Designing a nanobody against a blue copper domain protein

Our target is a blue (type 1) copper domain-containing protein from Hyphomicrobiales. The site we care about spans helix, strand and loop, and is rich in acidic side chains.

Here is the target sequence: MQFLRIGLALTTLAVAAPAFADSTVNVKLWDKNGDMNADAKMGLGMPANMSMAMMKIQVDKKVVPAGKVTFDVTNTSKATVHEMIVVPVTDPKKTTLPYISNENRVDEDAAGHLGEVSELDPGKSGSLTLDLKPGFYAVFCNIPDHFMNGMWATIKVQ

And here is our starting binder, a 124-residue nanobody: AVQLQASGGGFVQPGGSLRLSCAASGFTFSTSIMGWFRQAPGKEREFVSYIKGKTGRPYYADSVKGRFTISRDNSKNTVYLQMNSLRAEDTATYYCAKDGVSGNYYLEESYDYWGQGTQVTVSS

Folding the sequences together gives this model.
């Protein structure tokens, strides 16, 4: 049960809520010693064994309520710069992101870039707060080749 | 203290070119995101371009893609905007700006410090 923001009641229709729960998603940007496979095809929506990924984005919450969401991002790599870009996705099981093959990265404009924690050196942290509507979102690293090496995650906002 | 000095504006005919410069001091330039915005008389400030620090990757507003090129020279702590195929609609005061740590860099609220601006006038 949510509280009524408006506080107005009409007789039978009924219902409420929220400025609501601000959420924090803790995000780890991880790699295995900076290793990657230049031929990897492990991007969002691709058939791949993600347990083999040499680069990962790890989130502590895969589902959060709509509203203000704060991403607290730490680059846990000891070797490599990473970043976190946020985009909306329609269906995380079917959606692929538009990719610029000769630059080895996602086309952020075409993907609907919502914000980022940019270019963190090893061990560094940053924070991003977004107002997110209900739907699915992807977070990914757009340093060349990292997305195709599996460096993404999805979050449901509801 | 952070200082940003934009220069290189002027009067040019439609189809002409200008190169803007923004000299920066008071922060670690080589890792900062730098942006260009513009404001025409009676209009709100609008995004033109930004460039990332480490990768140097450029980003552009749709209205300038293919005509403008942002670049940086870390040895001179300077960001540039090469403006080609100029149109009357490009007439504005152009401002350079330095980022905060994170945000949506298409939006002016993601930038902490602003230069004074340089005037670009495109007219026959």
């Amino acid at each position: 049960m949510q509280f009524l923001r408006i506080g107005l009641a009409l007789t039978t229709l009924a219902v409420a809520a929220p400025a609501f729960a601000d959420s924090t998603v803790n995000v780890k940007l991880w790699d295995k010693n900076g290793d990657m496979n230049a031929d990897a095809k492990m991007g969002l929506g691709m058939p791949a064994n993600m347990s083999m990924a040499m680069m990962k984005i790890q989130v502590d919450k895969k589902v959060v309520p709509a509203g203000k969401v704060t991403f607290d991002v730490t680059n846990t790599s000891k070797a490599t710069v990473h970043e976190m870009i946020v985009v909306p996705v329609t269906d995380p099981k079917k959606t692929t992101l538009p990719y610029i093959s000769n630059e080895n990265r996602v086309d952020e404009d075409a993907a609907g870039h919502l914000g980022e924690v940019s270019e963190l050196d090893p061990g560094k942290s940053g924070s991003l707060t977004l107002d997110l509507k209900p739907g699915f979102y992807a977070v990914f690293c757009n340093i060349p080749d990292h997305f195709m090496n599996g460096m993404w995650a999805t979050i449901k906002v509801q | 203290a952070v200082q940003l000095q934009a220069s290189g504006g002027g009067f040019v005919q439609p189809g002409g070119s200008l190169r803007l410069s923004c000299a920066a001091s008071g922060f670690t330039f080589s890792t900062s995101i730098m942006g260009w915005f513009r404001q025409a008389p009676g209009k709100e400030r609008e995004f033109v371009s930004y460039i990332k620090g480490k990768t140097g990757r450029p980003y552009y507003a749709d209205s300038v893609k293919g005509r403008f090129t942002i670049s940086r020279d870390n040895s001179k702590n300077t960001v540039y905007l090469q403006m080609n195929s100029l149109r009357a609609e490009d007439t504005a005061t152009y401002y350079c700006a330095k980022d905060g740590v994170s945000g949506n860099y298409y939006l002016e609220e993601s930038y902490d410090y602003w230069g004074q601006g340089t005037q670009v006038t495109v007219s026959s």

Numbering runs sequentially along each chain, not by an antibody scheme. Every structure and binding effect here is a model's prediction, not an experimental finding.

At the outset, the binder's CDR2 loop uses K52 for salt bridges to target E83, E108 and E116, and K54 for another to D121. CDR3 lies along the target strand around E116 and also reaches D109. We compare each variant with the best design so far, which we call the parent sequence. Every swap is in the binder.

1. As for G103I, the binder ends up with about the same predicted binding as before. This CDR3 position keeps its backbone hydrogen bond to target E116, and the new side chain meets target L128. Other small gains come with losses, including binder S102's hydrogen bond to target S127, so the changes may cancel out. We keep glycine.

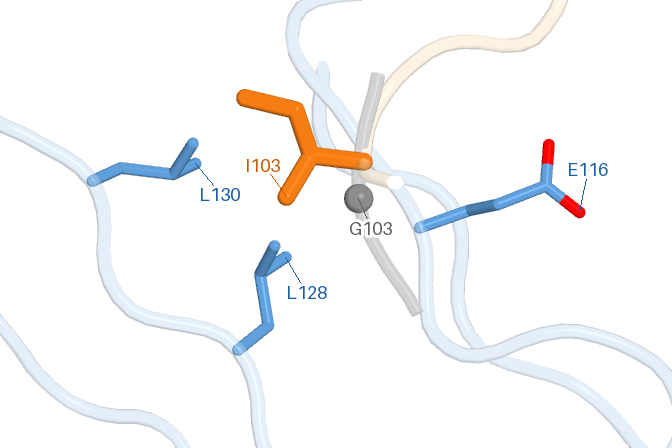
G103I, with the old residue in gray, the new in orange, and target E116, L128 and L130 in blue. In every panel, a dashed line is a polar contact in that particular model; some don't hold up in repeat predictions, and the text doesn't count them.

2. The K52Y variant should, by prediction, bind the target far less tightly than the parent sequence. Lysine here sits among target E83, E108 and E116. With tyrosine, the binder cannot be placed reliably, so we have no new contacts to inspect. Presumably a bulky, neutral ring is a poor substitute for a positive charge in that acidic cluster. Lysine stays.

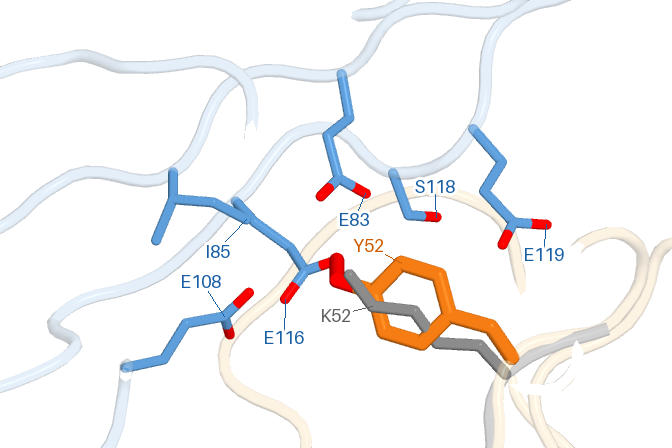
K52Y among target E83, E108, E116 and E119.

3. Assuming the binder acquires R57F, the complex is predicted to be far more stable. This CDR2 arginine lies against target R105, positive charge beside positive charge. Phenylalanine keeps contact with R105 and extends to target E103 and P144, while binder Y59 gains a hydrogen bond to R105. The benefit probably combines relief from repulsion with broader packing. This becomes our parent sequence.

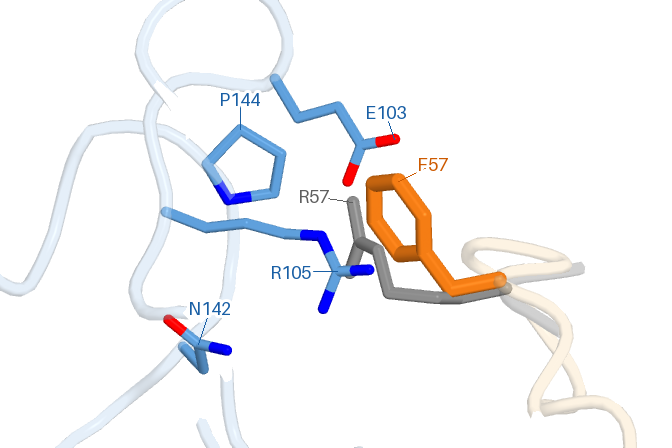
R57F with target E103, R105, N142 and P144.

4. Against the parent sequence, T55E is predicted to leave us with a far poorer binder. In CDR2, threonine hydrogen-bonds to target E119 through both backbone and side chain. Glutamate keeps only the backbone bond, though it also touches target P144. Trading a hydroxyl donor for a negative charge next to an acid is the likely problem, and we keep threonine.

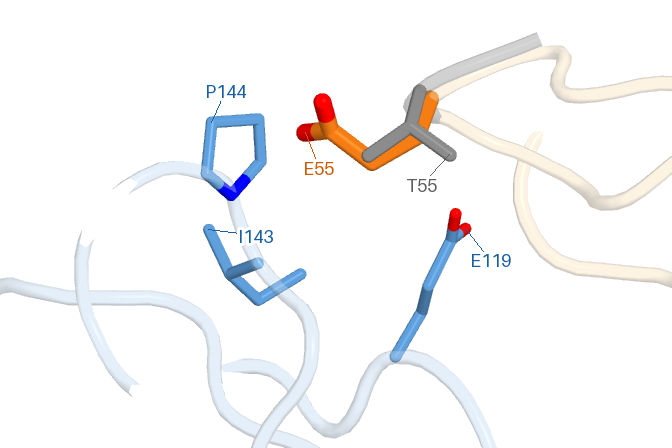
T55E beside target E119, I143 and P144.

5. When you put K54R and F57G into the binder, predicted affinity falls sharply. In the parent's CDR2, K54 engages target V81, E119 and D121, and F57 covers the patch around R105. The variant yields no dependable arrangement of the complex. Removing the ring is a plausible cause, but we cannot separate the two swaps, and neither goes forward.

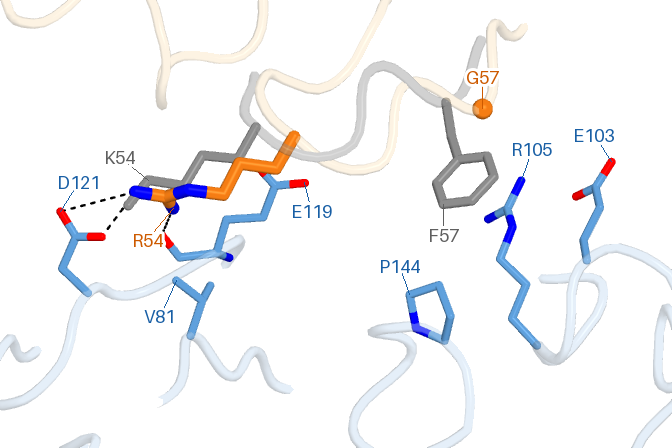
K54R and F57G with target V81, E103, R105, E119, D121 and P144.

6. Binding-wise, the variant with K54H and Y106F is predicted to be impaired. Histidine replaces the salt bridge to target D121 with a hydrogen bond. In CDR3, phenylalanine lacks the hydroxyl that bonds to target D109, and only grazes that residue. Either change could account for the result, so the parent sequence stands.

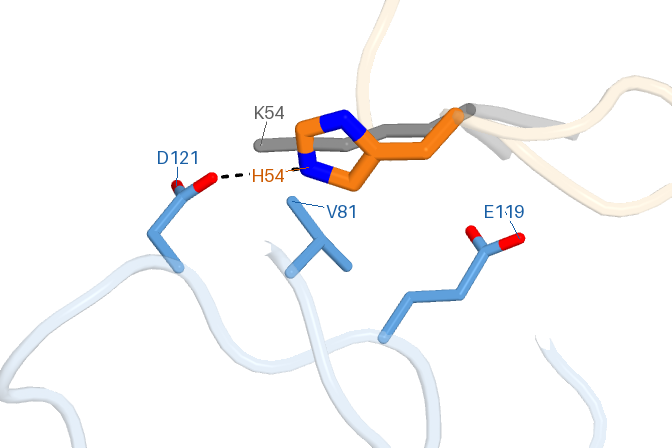
K54H near target V81, E119 and D121.

7. As for G103S, the binder ends up binding far worse in the model. The backbone bond to target E116 survives, but neighboring binder S102 loses its contacts with target S127 and L128. Remember, though, that the larger isoleucine is tolerated here and also loses the S127 bond. Neither size nor these contacts fully explain the drop. Glycine remains.

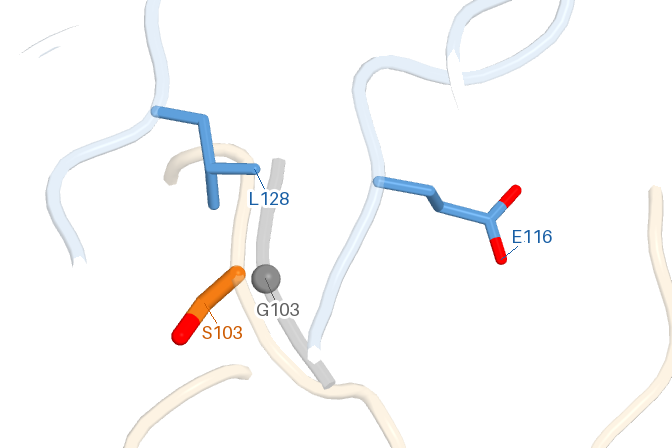
G103S next to target E116 and L128.

8. The variant with G53A and V101Q is expected to bind the target more tightly than the parent sequence. In CDR2, alanine makes the same backbone hydrogen bond to target E119 as glycine. In CDR3, valine only brushes target G126, and glutamine finds no lasting partner. Binder K52 regains contact with E119, but the contacts offer no clear explanation, and we cannot credit either swap alone. We carry both forward.

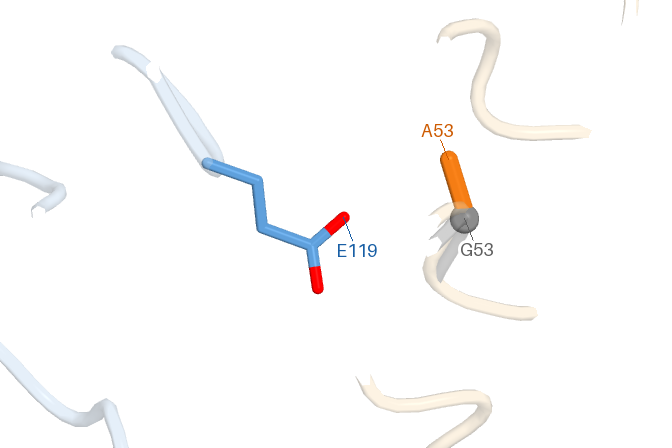
G53A beside target E119.

9. Assuming the binder acquires F57L, the modelled complex will be less stable. Leucine still rests against target R105 but no longer reaches E103 or P144, and binder Y106 loses its hydrogen bond to target D109. This suggests that being nonpolar is only part of the job at position 57, and that the ring's breadth matters too. We keep phenylalanine.

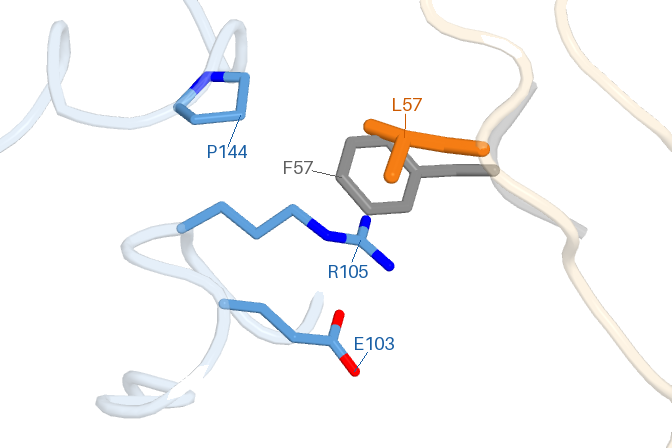
F57L with target E103, R105 and P144.

10. Against the parent sequence, S102F is predicted to leave binding about unchanged. This CDR3 serine touches target V117 and L128 and hydrogen-bonds to the backbone of S127. Phenylalanine retains V117 and exchanges the others for target S118, L120 and G126. The added surface may simply offset the lost bond. Serine stays.

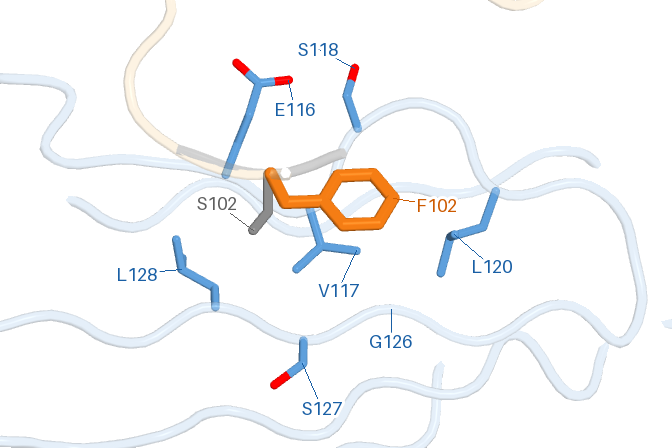
S102F with target V117, S118, L120, G126, S127 and L128.

11. When you put Y106R into the binder, computed affinity rises. Tyrosine lies against target D109 and hydrogen-bonds to it, whereas arginine forms a salt bridge with the same residue. No other contact changes, so pairing opposite charges is the likely source of the gain. Arginine joins the parent sequence.

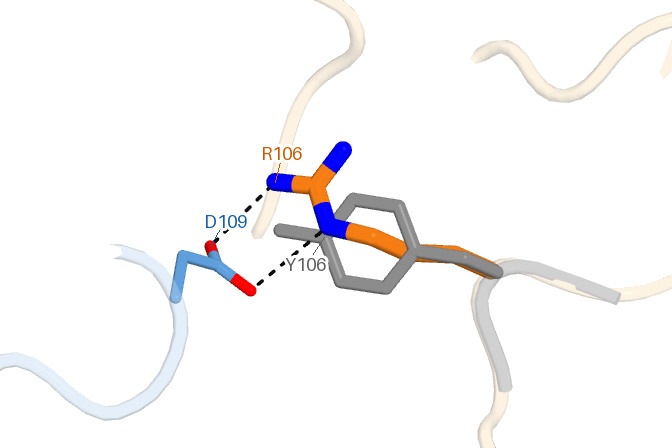
Y106R beside target D109.

12. Binding-wise, the variant with K52P and G103A is predicted to be severely impaired. In the parent, K52 forms salt bridges to target E83 and E116, and G103 bonds to the E116 backbone. We get no trustworthy placement for the variant. Proline removes the charge and restricts the backbone, but position 103 can be sensitive too, so either swap may contribute. We take neither.

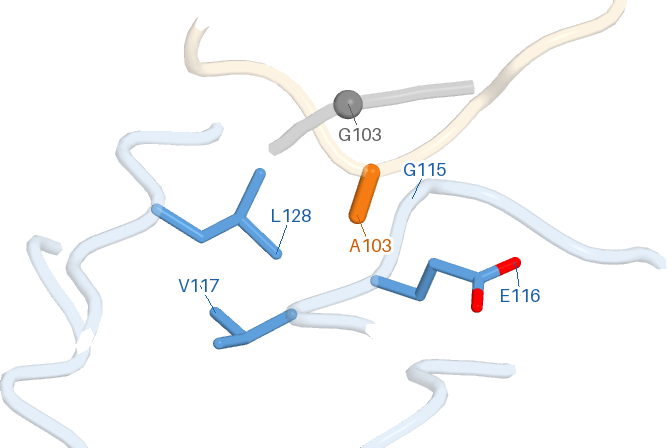
G103A, with the variant overlaid on the earlier design's pose, near target G115, E116, V117 and L128.

13. As for F57E, the binder ends up with far worse predicted binding. Glutamate does form a salt bridge with target R105, but it also brings negative charge close to target E103 and gives up P144. Arginine and glutamate each meet a like charge on this mixed patch, which may be why a neutral ring suits it. Phenylalanine remains.

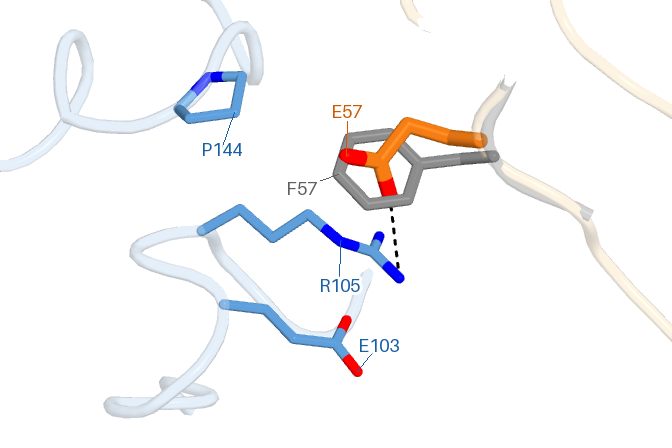
F57E with target E103, R105 and P144.

14. The R106D variant should, according to the model, bind less tightly than the parent sequence. The salt bridge to target D109 disappears, and aspartate makes no persistent contact in its place. Binder N104 picks up contact with target L114, apparently too little to compensate. That fits a preference for positive charge opposite D109, and we keep arginine.

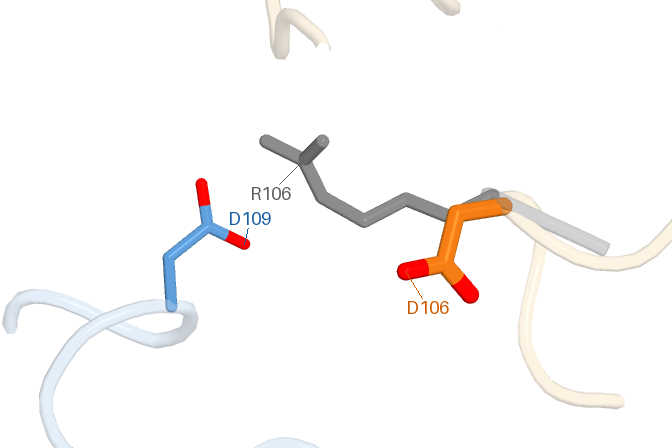
R106D with target D109.

15. When you put K54R and R106N into the binder, predicted affinity falls. Arginine at 54 preserves the bonds to target E119 and D121 but loses touch with V81. Asparagine at 106 loses the salt bridge to target D109 and finds no steady replacement. That missing bridge is a reasonable suspect, although neither swap is tested alone. The parent sequence stands.

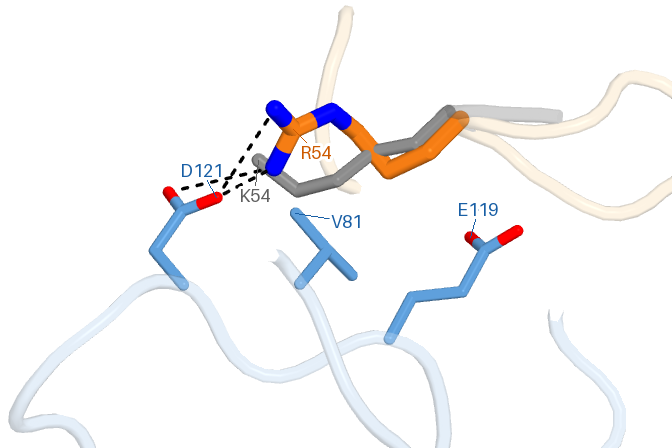
K54R near target V81, E119 and D121.

So our best design is variant 11, carrying G53A, R57F, V101Q and Y106R. It is predicted to bind far better than the start, and its interface is modelled with confidence.

Here is its sequence: AVQLQASGGGFVQPGGSLRLSCAASGFTFSTSIMGWFRQAPGKEREFVSYIKAKTGFPYYADSVKGRFTISRDNSKNTVYLQMNSLRAEDTATYYCAKDGQSGNYRLEESYDYWGQGTQVTVSS

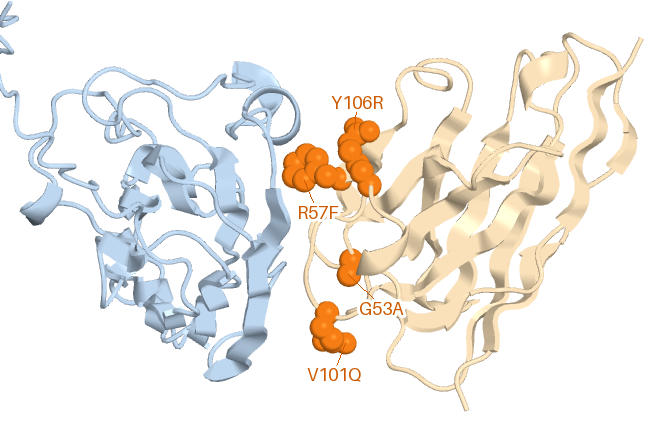
The whole final complex, with the target pale blue, the binder pale orange, and side chains that differ from the start as orange spheres.

What, then, does this target want? The predictions favor positive side chains facing its acids: binder K52 at target E83 and E116, K54 at D121, and R106 at D109. They favor a hydroxyl at binder position 55, joining the backbone of positions 53 to 55 around target E119. At binder position 57, they favor a neutral aromatic ring spanning target E103, R105 and P144, with binder Y59 bonding to R105 and E108 nearby.

Along the target strand, the favored design keeps binder G103 and Y105 against target E116. Isoleucine at binder position 103 and phenylalanine at 102 are each tolerated without clear gain, while A53 and Q101 are supported only as a pair. And the predictions steer us away from acids at binder positions 55, 57 and 106, from arginine or leucine at 57, from serine at 103, and from giving up the lysine at 52.